# Fitting a minibinder to the core-binding domain of XerC

The surface this binder covers is a mostly helical patch of hydrophobic side chains mixed with charged ones. It belongs to the core-binding domain of the tyrosine recombinase XerC from Rickettsia africae.

The target's sequence: TSIQALINKWQKYLVLQRNYSNHTVISYNNDLKHFLEFMNYYNSELVTINHIKTADIRLIRSWLAKRNCDNFTASSISRGLSAVKNFYRFLE

The starting binder, 89 residues long: SEEEERELGIGGRIQFLADILYREVGIEEARQSVGEREKREVYQRIKAELEALLAKAEAAGLTEAVALVQELMAKLEAFKNEPVPDESQ

The binder lays its second helix along the patch, with its fourth helix alongside. Each design makes one or more swaps in the template, meaning the best binder so far. All structures and outcomes here are computed predictions, untested by experiment.

## The second helix and its surroundings

Is Q15I harmful or helpful? Neither, the prediction suggests, so the template stays. The binder's Q15 rests against target K85 and R89 and hydrogen-bonds to E92. Isoleucine gives up that bond but adds contact with target Y88, which may be an even trade.

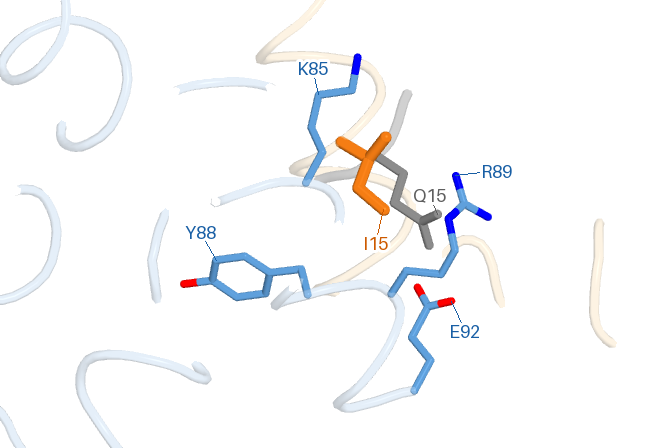
Q15I beside target K85, Y88, R89 and E92, with the old side chain gray, the new one orange and the target's residues blue. Each close-up shows one of several predicted models, with close polar atoms joined by dashes; the text follows the consensus of the predictions, so the two can differ.

Can a design with G12R, I14L and E28H out-bind the template? No, it is predicted to fall short. In the template, I14 sits against target I60 and Y88, G12 grazes target E92, and E28 has no lasting contact. The altered binder cannot be placed reliably, so contacts cannot single out a cause.

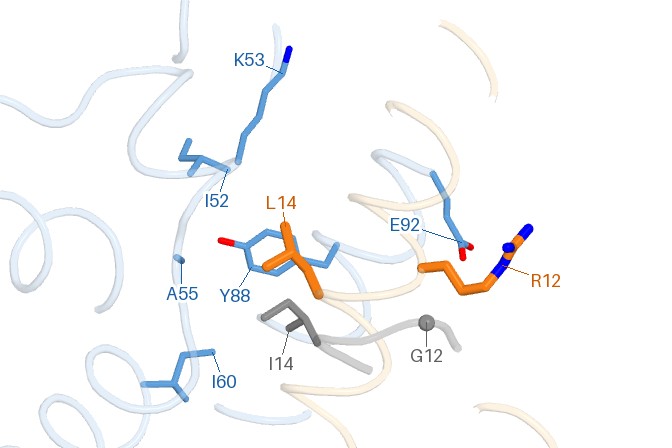
I14L and G12R with target residues including I60, Y88 and E92.

Do I10P, Q15I and R37G improve binding? No, predicted binding stays about the same. The binder's new P10 reaches target K53, and I15 again trades the bond to target E92 for contact with Y88. Position 37, in the third helix, makes no stable contact either way.

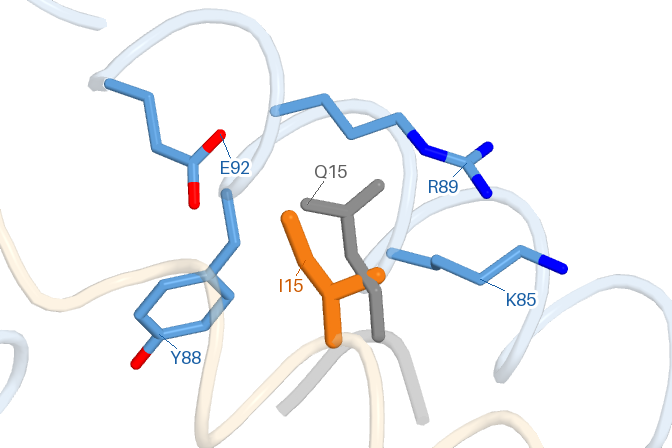
Q15I with target K85, Y88, R89 and E92.

Is a design with I20V, E29I and E38S at least as good as the template? No, it is predicted to fall far short. Of the replaced residues, only E29 touches the target steadily, at A74. No dependable bound arrangement emerges after the swaps, leaving the drop unexplained.

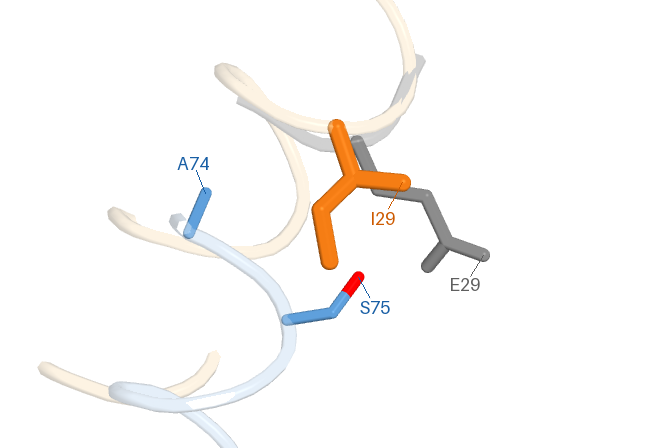
E29I near target A74 and S75, with the old binder laid onto the new pose.

## The middle of the patch

Does A18I hurt or help? It apparently helps greatly, by prediction, and this design becomes the template. Midway along the second helix, the binder's A18 touches target L81 and K85. Isoleucine keeps both and also reaches target V84. The larger hydrophobic side chain probably fills space that alanine's methyl group leaves empty.

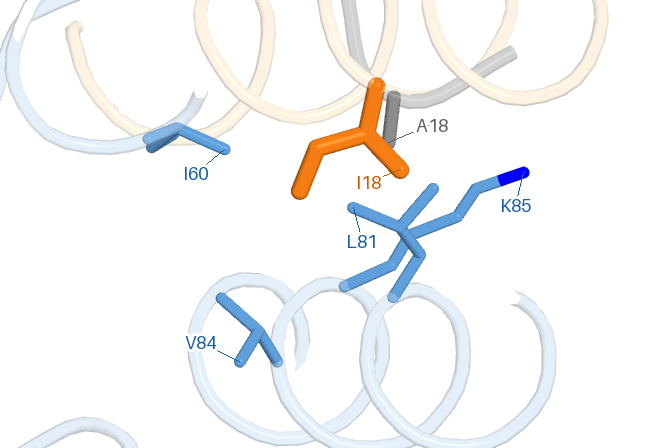
A18I among target I60, L81, V84 and K85.

With I18 in place, can Q15I out-bind the template? No, the two are predicted to tie. The swap again exchanges a hydrogen bond to target E92 for contact with Y88. Nearby, the binder's I18 loses target V84 and picks up I60, with no evident net effect.

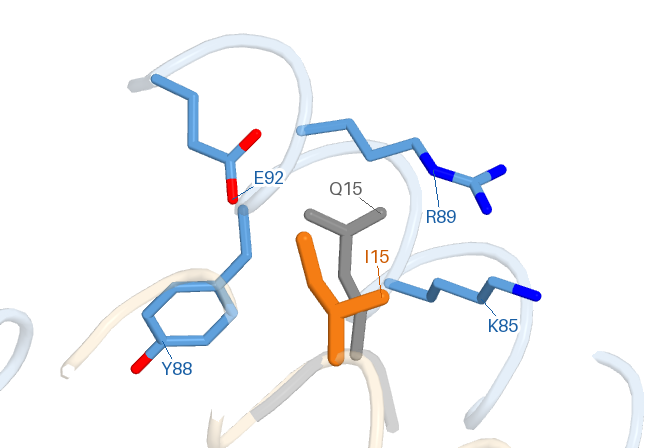
Q15I alongside target K85, Y88, R89 and E92.

## Around the target's Y88 and I57

Do G11S, F16L and L17I make the binder hold on better? Yes, predicted binding goes up, and all three enter the template. Where G11 only brushes target Y88 and E92, serine hydrogen-bonds to the backbone of Y88. Binder position 16 still has no stable contact, position 17 stays against target I57, and the binder's E7 gains a salt bridge to target K53. The serine's bond is a plausible contributor, but no swap is tested alone.

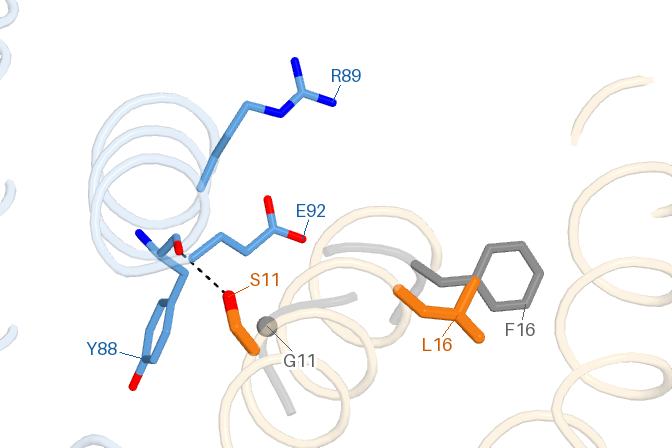
G11S and F16L with target Y88, R89 and E92.

Does L21F at least keep up with the template? Yes, it matches it in the prediction, though it is not carried forward. The binder's L21 lies against target I60 and R61, and phenylalanine also reaches I57 and L64. Losses elsewhere, including the salt bridge from binder E24 to target R61, may cancel the benefit of a broader ring.

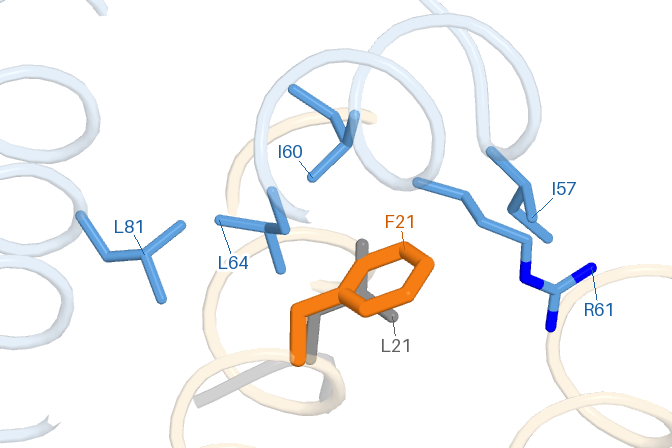
L21F among target I57, I60, R61, L64 and L81.

Is G9T harmful or helpful? Apparently neither, as modelled, and the template is unchanged. This binder loop position has no lasting contact with the target as glycine or threonine, which may be why it accepts either.

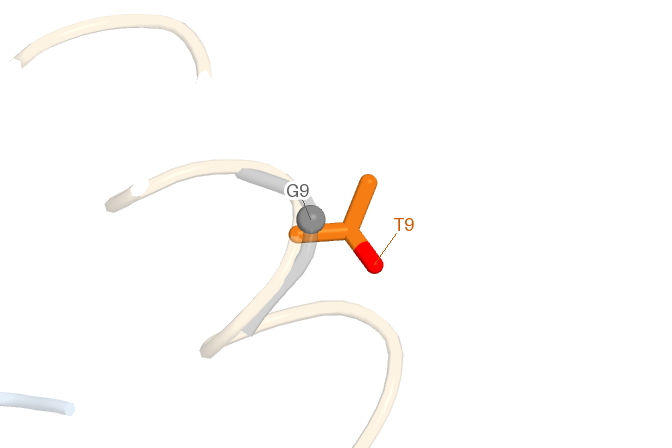
G9T, with no target residue near enough to be drawn.

Can I10D, I17M and E29I together out-bind the template? No, the design is expected to bind less well. Aspartate at position 10 hardly reaches target K53, which isoleucine leans on, even though their charges are opposite. M17 keeps target I57 and I29 keeps target A74, but the bridge from binder E7 to target K53 goes, as does binder V25's contact with target I77. Looser packing may be responsible, though no one swap can be blamed.

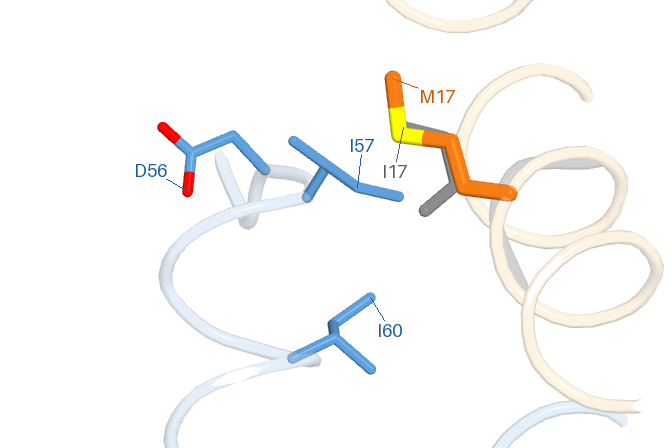
I17M with target D56, I57 and I60.

## Along the target's K85 to E92 and across to R61

Do I14V, Q15K and I18Q strengthen binding? No, predicted binding is far worse. V14 keeps target Y88, while K15 forms a salt bridge with target E92 but leaves K85, Y88 and R89. Q18 touches target Y88 in place of L81, V84 and K85, and the bonds from binder S11 and R13 to the target's backbone vanish. A polar amide probably suits the hydrophobic site of I18 poorly, although the other swaps may share the blame.

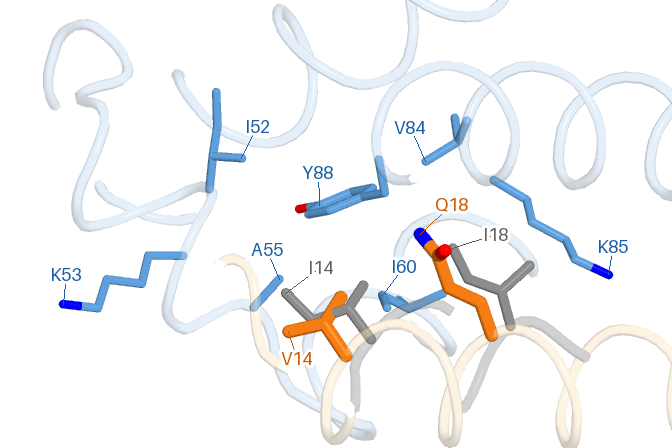
I18Q and I14V with target residues including I60, V84, K85 and Y88.

Does a design with Q15I, E24D and L72F meet the template's standard? Yes, it is predicted to match it, without replacing it. I15 lacks the bond to target E92, and the shorter D24 loses the salt bridge to target R61. From the binder's fourth helix, F72 settles against that same arginine, which leucine only skims, perhaps making up the difference.

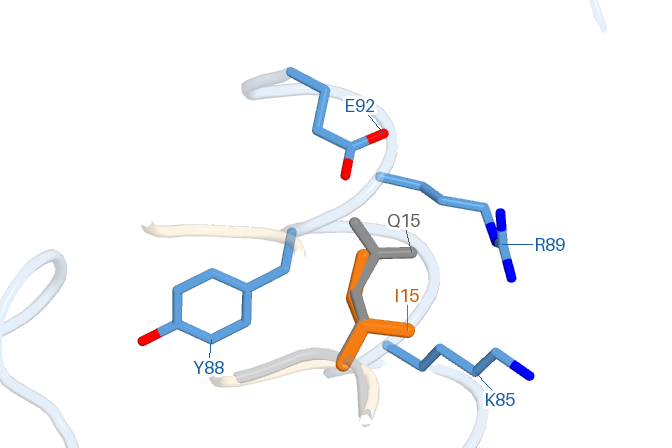
Q15I next to target K85, Y88, R89 and E92.

Does Q15I alone harm or help this template? Neither, going by the prediction. Here the binder's glutamine already touches target K85, Y88 and R89, so isoleucine keeps those neighbors and drops the bond to E92. That suggests the bond is dispensable, although Q15 stays in the template.

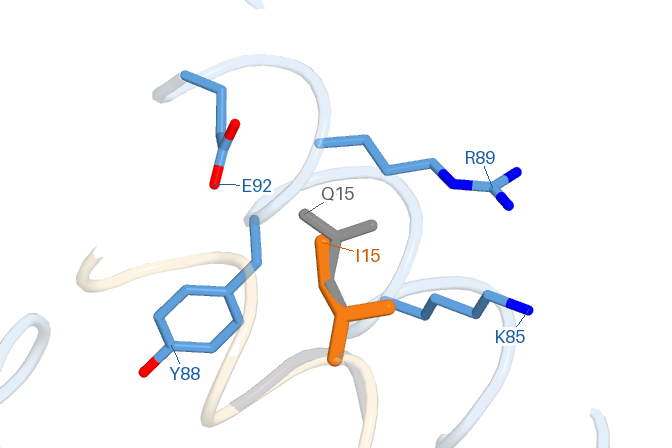
Q15I and the target's K85, Y88, R89 and E92.

## The start of the second helix

Can a design with E2P, I10P and I14M out-bind the template? Yes, it is predicted to, and it becomes the new template. In the outgoing one, I14 rests only on target Y88, whereas the longer, flexible methionine spans A55, I60 and Y88. Binder position 2 makes no steady contact, and P10 only grazes target K53. The methionine's reach is an appealing explanation, but the prolines could also matter by shaping the backbone.

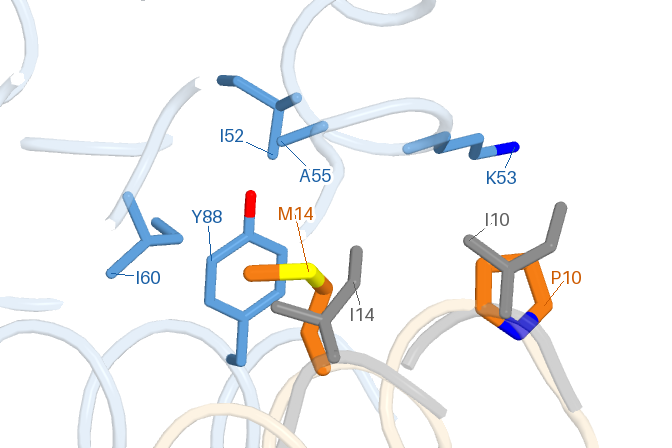
I14M and I10P with target I52, K53, A55, I60 and Y88.

Does G12E tighten binding? No, computed binding stays about the same, and glycine is kept. Binder position 12 goes from no stable contact to placing a negative charge near target E92. Any repulsion may be weak, or offset by new hydrogen bonds such as that from binder Q15 to target R89.

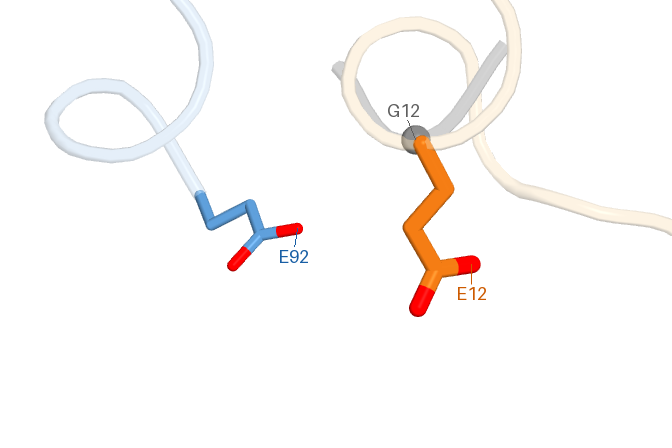
G12E beside target E92.

Do G9T, Q15I and L62F clear the bar set by the template? They are predicted to come level with it, so it stays. T9 now hydrogen-bonds to target E92, while I15 gives up its bond there and touches Y88. Binder position 62, in a loop, has no lasting contact. Binder S11 and R13 lose their bonds to the target's backbone, so gains and losses seem to balance.

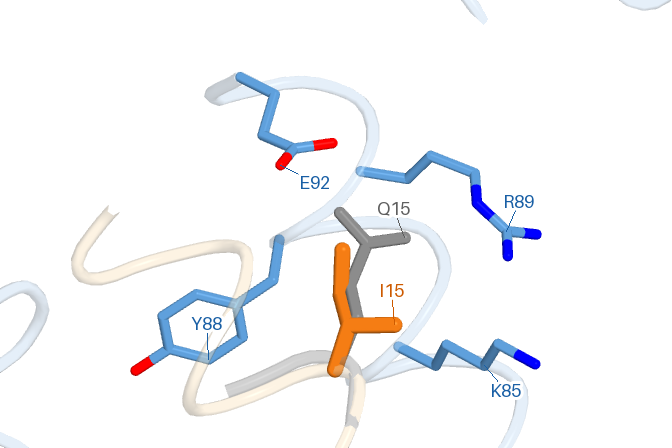
Q15I shown with target K85, Y88, R89 and E92.

## The target helix from I57 to L64

Is L21F harmful or helpful on the present template? Harmful, the prediction indicates. The ring again adds target I57 and L64 to I60 and R61, and binder E24 again loses its bridge to target R61. This time the hydrogen bonds from binder R13 to target A55 and from binder Q15 to target E92 also go. Since the swap ties on an earlier template, its bulk may be harder to accommodate after the intervening changes.

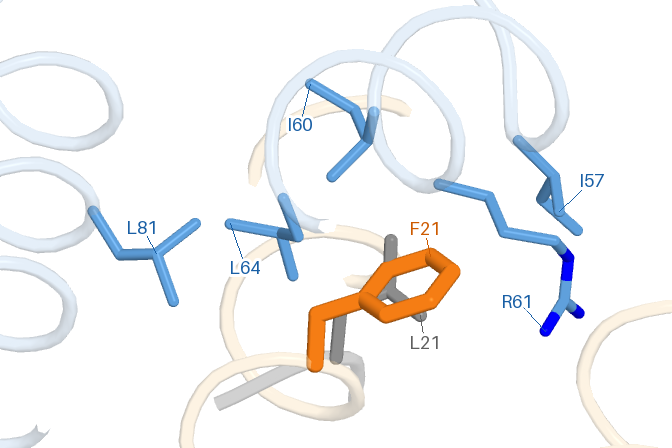
L21F with target I57, I60, R61, L64 and L81.

## The whole interface

The best design carries E2P, I10P, G11S, I14M, F16L, L17I and A18I. It is predicted to bind far better than the starting binder, and its interface is modelled with confidence.

Its sequence: SPEEERELGPSGRMQLIIDILYREVGIEEARQSVGEREKREVYQRIKAELEALLAKAEAAGLTEAVALVQELMAKLEAFKNEPVPDESQ

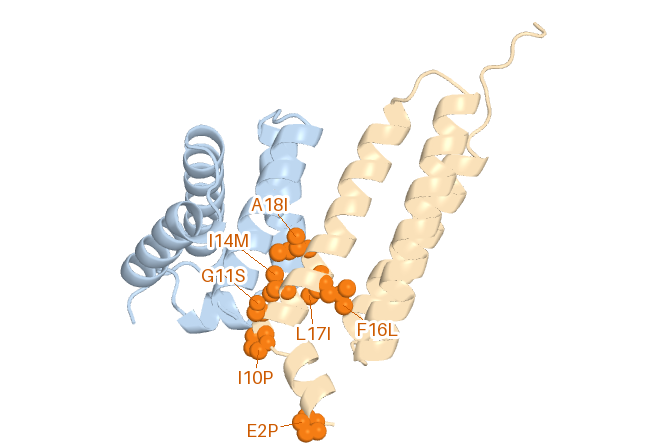
The final complex, with the target pale blue, the binder pale orange and side chains that differ from the start as orange spheres.

The predictions favor a hydrophobic stripe along the binder's second helix. The clearest preference is for isoleucine over alanine at position 18, against target L81, V84 and K85. Methionine at 14, spanning target A55, I60 and Y88, and serine at 11, bonding to the backbone of target Y88, belong to improved designs, though neither is tested alone. Binder I17, L21, Y22 and V25 continue the stripe, with L68 supporting it from the fourth helix. Acidic residues flank it, D19 pairing with target K85, and E24 and E71 with target R61. Position 15 takes glutamine or isoleucine about equally well.

The predictions give no support to phenylalanine at binder position 21, which touches more of the target yet at best ties. A polar residue at 18 and isoleucine at 29 also look best avoided, though each appears only alongside other swaps in weaker designs. What they favor is hydrophobic bulk that fills the middle of the patch without unsettling the contacts around it.